# Nanobody edits against a HigA family antidote

The target is the addiction module HigA family antidote from Pseudomonadota.

Target sequence: MSNSLIIKTITEDTTMMHSYPHPGEILKETVFTPLHLSVTDAAERLSMSRVALSRVLNGKAGISPDLALRLEKAGVSTARFWINLQANYDLWLARQHEQPSVRPLQATAA

Starting nanobody, numbered sequentially along the chain: EVQLLESGGGEVQPGGSLRLSCAASGFTFSSYTMSWYRQAPGKQREWVSIIFISGRAYYAESVKGRFTISRDNAKNTLYLQMSSLRAEDTAVYYCARIGGLNNNLGGLEPDYWGQGTLVTVKP

Predicted complex (target, then binder):
Amino acid sequence: MSNSLIIKTITEDTTMMHSYPHPGEILKETVFTPLHLSVTDAAERLSMSRVALSRVLNGKAGISPDLALRLEKAGVSTARFWINLQANYDLWLARQHEQPSVRPLQATAA
Amino acid sequence: EVQLLESGGGEVQPGGSLRLSCAASGFTFSSYTMSWYRQAPGKQREWVSIIFISGRAYYAESVKGRFTISRDNAKNTLYLQMSSLRAEDTAVYYCARIGGLNNNLGGLEPDYWGQGTLVTVKP
């Protein structure tokens, strides 16, 4: 069973982390740097602008479902992995600020 | 041939400190994300810490604030500075190189392991 405890910790435990890696950092550190990919060439292969890809890799934009599907087609993990990674980051980020008062929905079902 | 050789393990009292080292050879150390794992008797191997190529580090909750991962690319060496050690930190500690892309996991899976070094925290 190929099961990475690092990825499970990063992707599943959003409430326990002081800082959480942006999905673009994961993409950069696990794909671009080891493969020595240029952003220009990779953007062309992924059918997106170099600026759009650069923003993702620098943590200025998230990994969209379209990009996740293209990464899967390009042989870089699965679209579900990238979507889940992004969702966990978004949730962690949302937890860093106070939410307004919210009333339970359960009591109004009658 | 990729080799990872851990050292620095030993016996220590609770609250004590140890520094583990992992000497790497057979690959371009500075181009790889590196990690520490540990395995306590009767338990599954568990992740401890990771240091990315950029130098950014992340920690399991159980060791955050007590352990510091670092790397010296000039010496091809990975370190784990352990402090405020507790009995539950007793384990064999393994150096791991984080490999390439794998399945659904985005390449954060170890592809090479060291032999391990034993850390024992005595009462």
């Amino acid at each position: 069973m190929s099961n990475s405890l690092i990825i499970k910790t990063i992707t599943e435990d959003t409430t326990m982390m002081h800082s959480y890696p942006h999905p673009g950092e994961i993409l950069k550190e696990t794909v671009f740097t080891p493969l020595h990919l240029s952003v220009t060439d990779a953007a062309e292969r992924l059918s997106m602008s170099r600026v759009a890809l650069s923003r993702v890799l620098n943590g200025k934009a998230g990994i969209s479902p379209d990009l996740a599907l293209r990464l899967e087609k390009a042989g870089v993990s699965t679209a579900r992995f990238w979507i889940n990674l992004q969702a966990n980051y978004d949730l962690w980020l949302a937890r860093q600020h106070e939410q307004p008062s919210v009333r339970p929905l359960q009591a109004t079902a009658a | 041939e990729v080799q990872l050789l851990e050292s620095g393990g030993g016996e220590v009292q609770p609250g004590g400190s140890l520094r583990l080292s992992c000497a790497a050879s057979g690959f371009t150390f500075s181009s790889y994300t590196m990690s520490w794992y540990r395995q306590a008797p009767g338990k599954q191997r568990e992740w401890v810490s990771i240091i990315f190529i950029s130098g950014r580090a992340y920690y399991a909750e159980s060791v955050k604030g007590r352990f510091t991962i670092s790397r010296d690319n000039a010496k091809n060496t990975l370190y784990l500075q352990m402090s405020s050690l507790r009995a539950e930190d007793t384990a064999v500690y393994y150096c791991a190189r984080i490999g390439g892309l794998n399945n659904n996991l985005g390449g954060l899976e170890p592809d090479y392991w060291g032999q391990g070094t034993l850390v024992t925290v005595k009462p």

All structures and outcomes here are computed predictions, and none has been measured in a laboratory.

## Side chains of the binding loops

What does tryptophan in place of Leu101 do in the binder's CDR3? The predicted effect is neutral. The ring covers the same target residues as leucine, Val31, Leu35 and Val76, so its extra bulk finds no new partner. Elsewhere, binder Tyr58 loses its hydrogen bond to target Glu25.

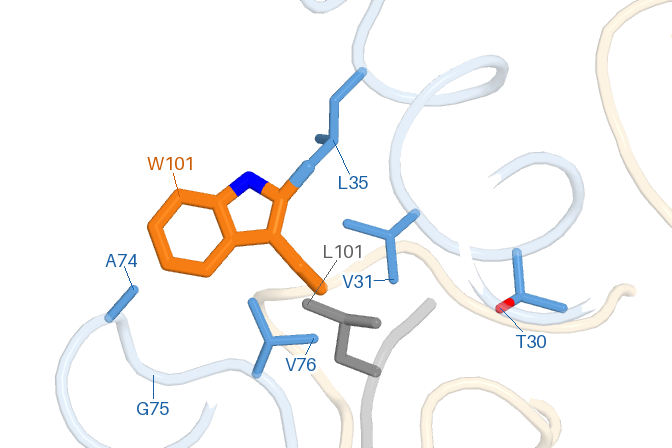
Tryptophan (orange) in place of Leu101 (gray), with target residues including Val31, Leu35 and Val76 in blue. The close-ups each come from a single predicted structure, whose polar contacts are dashed; the text counts only contacts that most of the models share.

How about tyrosine in place of Ile53, in CDR2? This mutant scores level with the running best. Tyrosine keeps the backbone hydrogen bond to target Glu29 and the contact with target Thr33. It adds packing against the former and a hydrogen bond to the latter, without evident benefit.

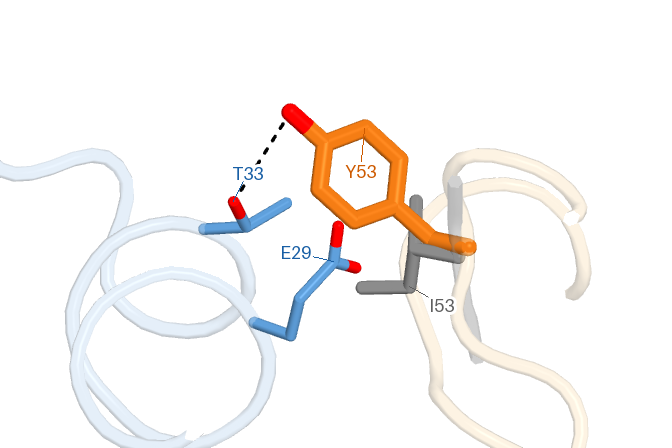
Tyrosine in place of Ile53, beside target Glu29 and Thr33.

And arginine in place of Ile53? It brings a predicted loss. The nanobody can no longer be placed reliably on the target, so there are no new contacts to explain why.

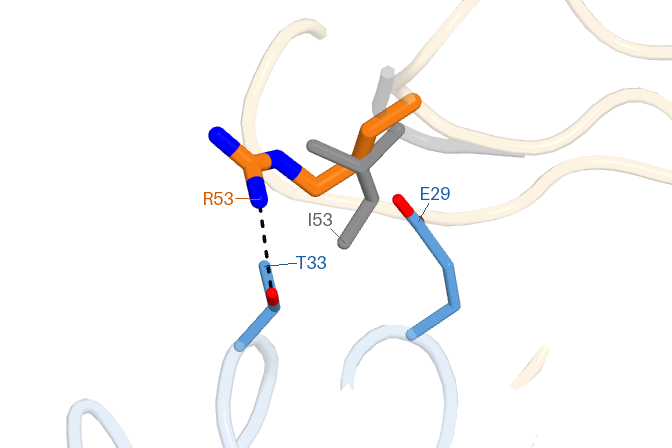
Arginine in place of Ile53, beside target Glu29 and Thr33.

What follows from valine in place of Phe52 in CDR2, together with isoleucine in place of Asn102 in CDR3? The modelled interface deteriorates sharply, leaving no dependable pose. Phe52 lies against target Glu25, Ile26 and Glu29, whereas Asn102 has no steady partner. Losing the ring is the likelier cause, though the pair does not isolate it.

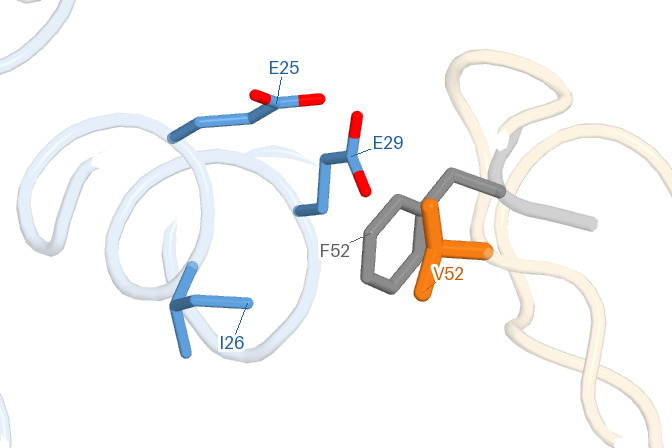
Valine in place of Phe52, near target Glu25, Ile26 and Glu29.

What if arginine in place of Ile53 comes with tyrosine in place of Leu105, in CDR3? The prediction is about unchanged from the running best. Arginine keeps the backbone bond to target Glu29 and adds a hydrogen bond to target Thr33, while binder Ser54 loses its bonds to Glu29. Of leucine's target partners, Asn3, Ser4 and Ile7, tyrosine retains only Ile7. Arginine's cost apparently depends on the surrounding sequence.

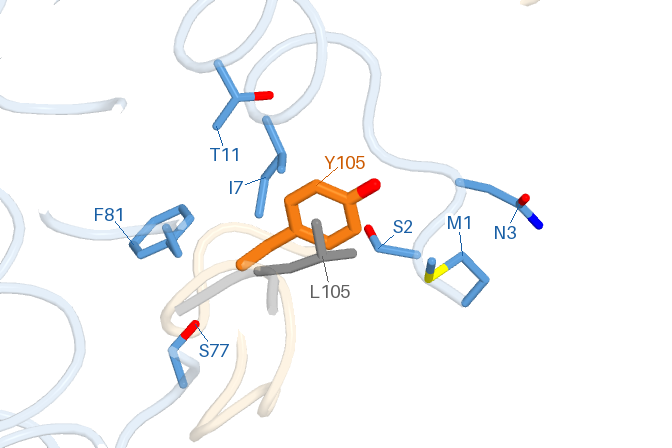
Tyrosine in place of Leu105, with target residues including Asn3, Ile7 and Phe81.

How does threonine in place of Ser31, in CDR1, fare alongside asparagine in place of Leu105? The modelled interface improves, and both edits enter the running best. Position 31 trades a faint contact with target His36 for one with Pro34. Position 105 leaves the target's N-terminal stretch to graze Ser77 and Phe81, and binder Trp47 and Ile53 gain target Met17 and Pro34, respectively. A polar residue may suit the lightly engaged position 105, but neither edit can be credited alone.

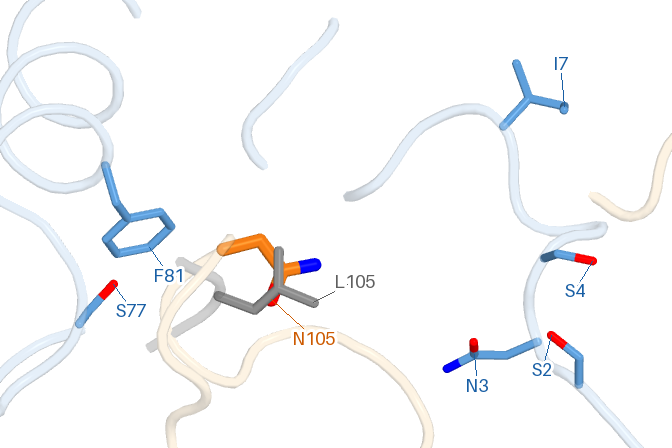
Asparagine in place of Leu105, with target residues including Asn3, Ile7, Ser77 and Phe81.

## CDR2 and the far end of CDR3

What happens with arginine in place of Phe52? The mutant scores far below the running best and has no reliable pose. Phenylalanine rests on target Ile26 and Glu29, and a flexible, charged chain seems a poor substitute for its flat ring, even with glutamates nearby.

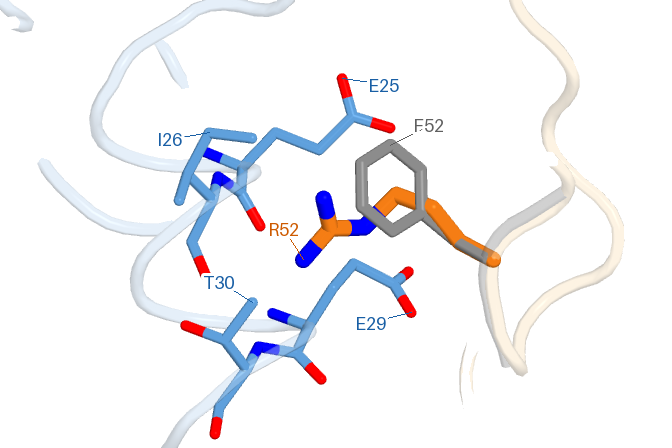
Arginine in place of Phe52, laid onto the earlier pose beside target Glu25, Ile26, Glu29 and Thr30.

Where does arginine in place of Gly106 leave the design? It becomes a poorer predicted binder. Glycine lightly brushes target Thr30, Ser77 and Phe81, while arginine only skims Ile7. The loop may need glycine's small size or backbone freedom here.

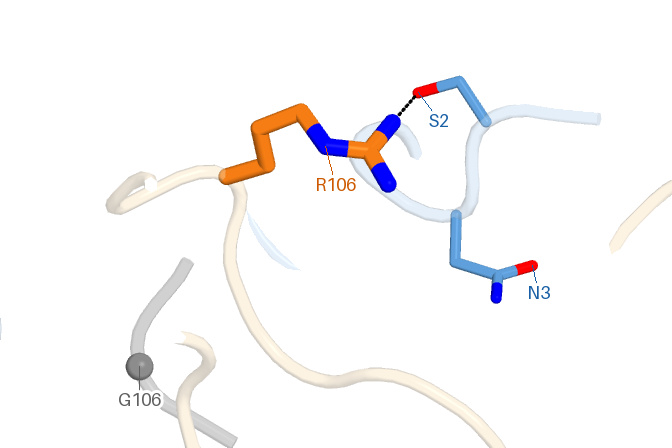
Arginine in place of Gly106, near target Ser2 and Asn3, with the old binder laid onto the new pose.

What comes of aspartate in place of Ser54 plus serine in place of Tyr59, both in CDR2? The predicted effect is negative. Ser54's hydrogen bonds to target Glu29 vanish, as do Tyr59's faint contacts with target Met17 and His18. The pose shifts, and binder Arg56 loses its salt bridge to target Glu25. Repulsion between aspartate and these glutamates is plausible, although either edit could be responsible.

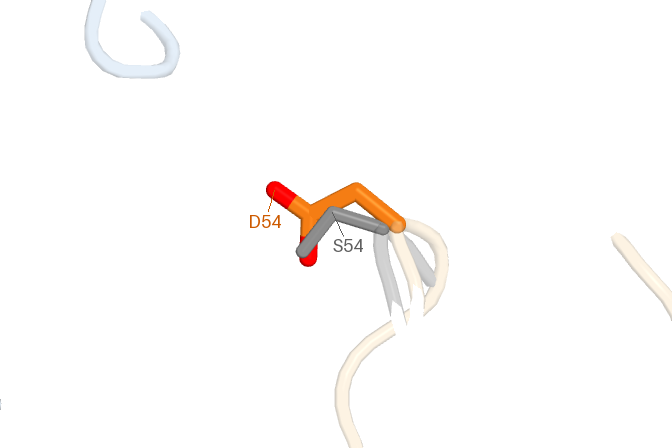
Aspartate in place of Ser54, with the old binder laid onto the new pose and no target residue close enough to draw.

How does CDR3 respond to lysine in place of Leu108? The result is a large predicted loss, with no trustworthy placement. Leucine sits against target Thr11 and Ile26, where burying a positive charge would probably be costly.

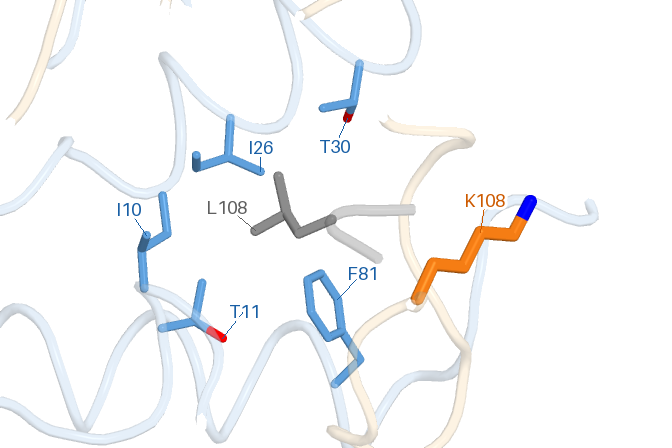
Lysine in place of Leu108, laid onto the earlier pose among target residues including Ile10, Thr11 and Ile26.

What about isoleucine in place of Phe52? This mutant is a far poorer predicted binder, and its position on the target is uncertain. Isoleucine is hydrophobic too, so greasiness alone apparently cannot reproduce the ring's fit against target Ile26 and Glu29.

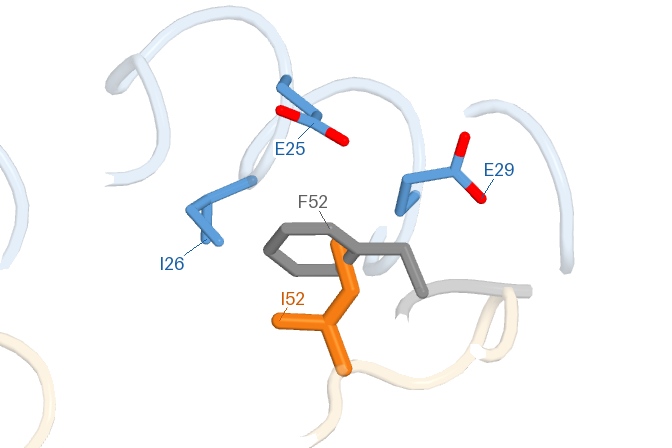
Isoleucine in place of Phe52, near target Glu25, Ile26 and Glu29.

And histidine in place of Phe52? Again the modelled interface deteriorates badly, and no convincing pose emerges. Histidine is aromatic but smaller and more polar. Taken together, the edits here suggest a need for a large, nonpolar ring.

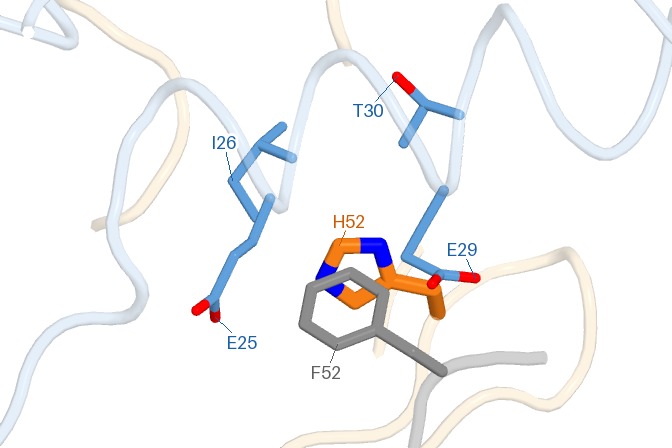
Histidine in place of Phe52, near target Glu25, Ile26, Glu29 and Thr30.

## Along CDR3 and CDR1

What does asparagine in place of Leu101 change? The mutant scores about even with the running best. In that design, leucine only grazes a target patch that includes Val31, Val76 and Trp82; asparagine brushes Leu35 instead. As the pose shifts, binder Tyr32 picks up target Pro34 while binder Ile53 loses it, and such exchanges may cancel out.

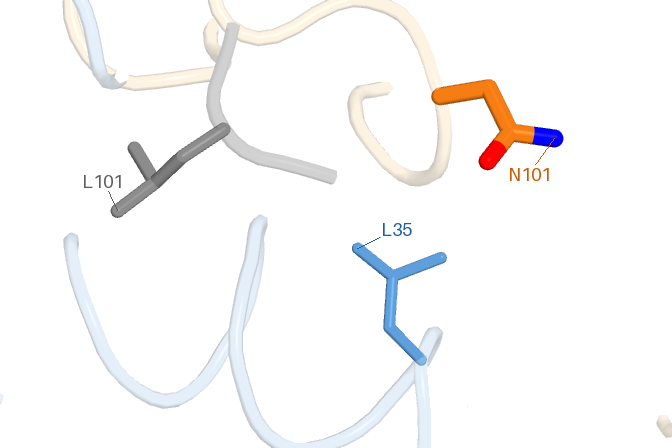
Asparagine in place of Leu101, near target Leu35, with the old binder laid onto the new pose.

How does asparagine in place of Tyr32, in CDR1, compare? It yields a predicted gain and joins the running best. Neither side chain touches the target steadily, so the contacts leave this result unexplained.

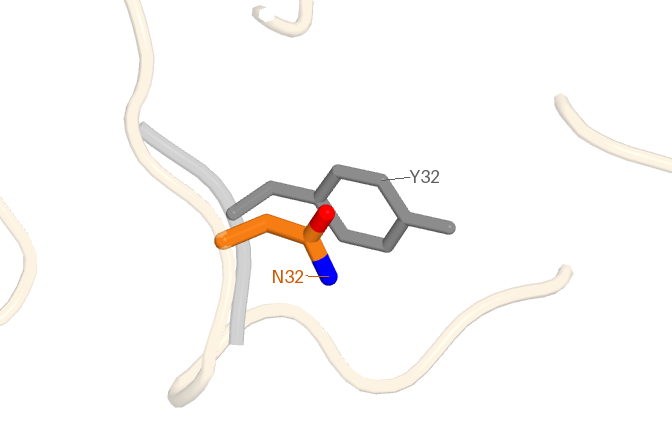
Asparagine in place of Tyr32, with no target residue close enough to draw.

What is the effect of threonine in place of Asn104, in CDR3? The modelled interface holds about steady. Asparagine's backbone hydrogen bond to target Thr78 disappears and threonine finds no lasting partner, suggesting that this bond matters little in this pose.

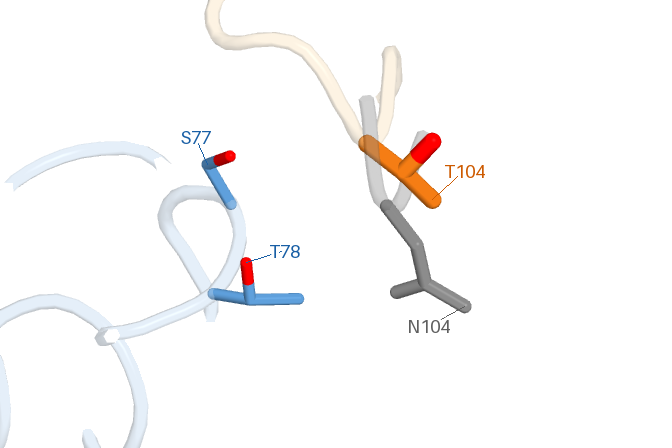
Threonine in place of Asn104, near target Ser77 and Thr78.

What happens with asparagine in place of Leu108? There is little predicted change. Packing against target Thr11 and Ile26 gives way to a slight touch on Ile6. The shifted pose may compensate through new hydrogen bonds, from binder Thr33 to the backbone of target Glu29 and from binder Gly107's backbone to target Ser77. Lysine's problem here therefore looks more like charge or length than polarity.

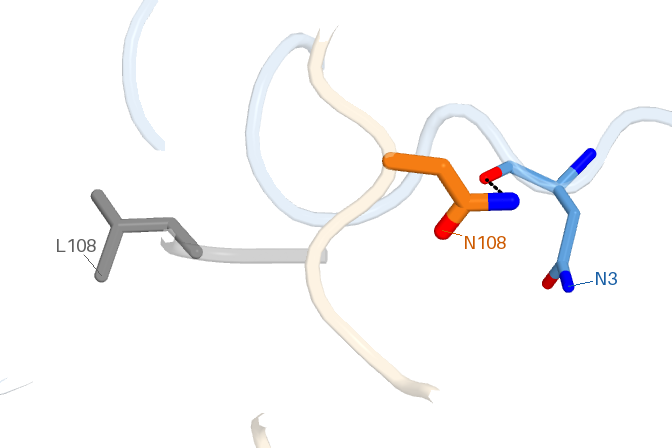
Asparagine in place of Leu108, near target Asn3, with the old binder laid onto the new pose.

And next door, threonine in place of Gly107? The predicted effect is strongly positive, and the edit is kept. Glycine only skims target Thr30, Ser77 and Phe81, whereas threonine settles against target Thr9 and Glu12 in a shifted pose. Binder Leu101 gives up target Val31 but makes a backbone hydrogen bond to Ser77, while binder Asn103 and Asn104 meet target Phe81 and Arg80, respectively. Threonine's branched side chain may both add surface and restrain the loop.

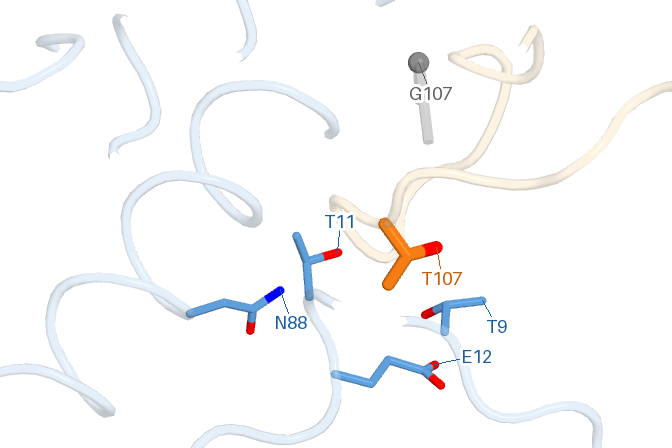
Threonine in place of Gly107, near target Thr9, Thr11, Glu12 and Asn88, with the old binder laid onto the new pose.

## The whole interface

The best design overall carries threonine in place of Ser31 and Gly107, and asparagine in place of Tyr32 and Leu105. It scores far above the start, and its interface is modelled with confidence.

Final sequence: EVQLLESGGGEVQPGGSLRLSCAASGFTFSTNTMSWYRQAPGKQREWVSIIFISGRAYYAESVKGRFTISRDNAKNTLYLQMSSLRAEDTAVYYCARIGGLNNNNGTLEPDYWGQGTLVTVKP

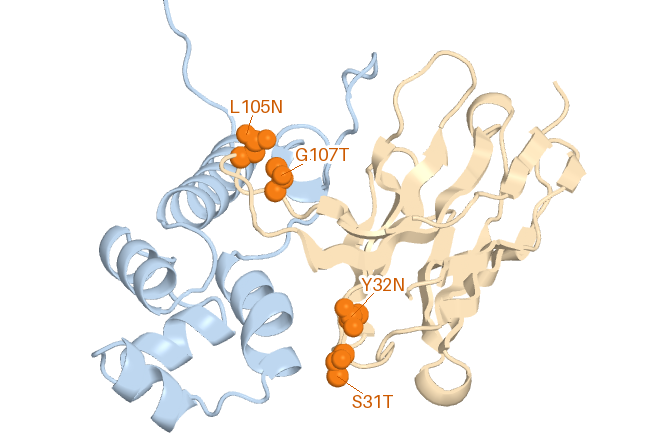
The final complex, with the target in pale blue, the binder in pale orange and side chains that differ from the start as orange spheres.

What, then, does this target want? The predictions favor a CDR2 fitted to the target helix bearing Glu25 and Glu29. On the binder, that means phenylalanine at 52, Ser54 for hydrogen bonds, Arg56 for a salt bridge and Tyr58 for both packing and hydrogen bonding, though the last two rest on contacts alone. The binder's framework residues Tyr37, Trp47, Ile50 and Trp113 add hydrophobic cover for target Ile7 and Ile10.

In CDR3, the predictions favor glycine at 106, threonine at 107 and an uncharged residue at 108, with asparagines 103 to 105 lying along the target between Thr78 and Asn88. They also prefer asparagine to tyrosine at binder position 32, while 101 and 104 tolerate change in the designs where they vary. They argue against replacing Phe52, against arginine at 106 or lysine at 108, against arginine alone at 53, and against pairing aspartate at 54 with serine at 59.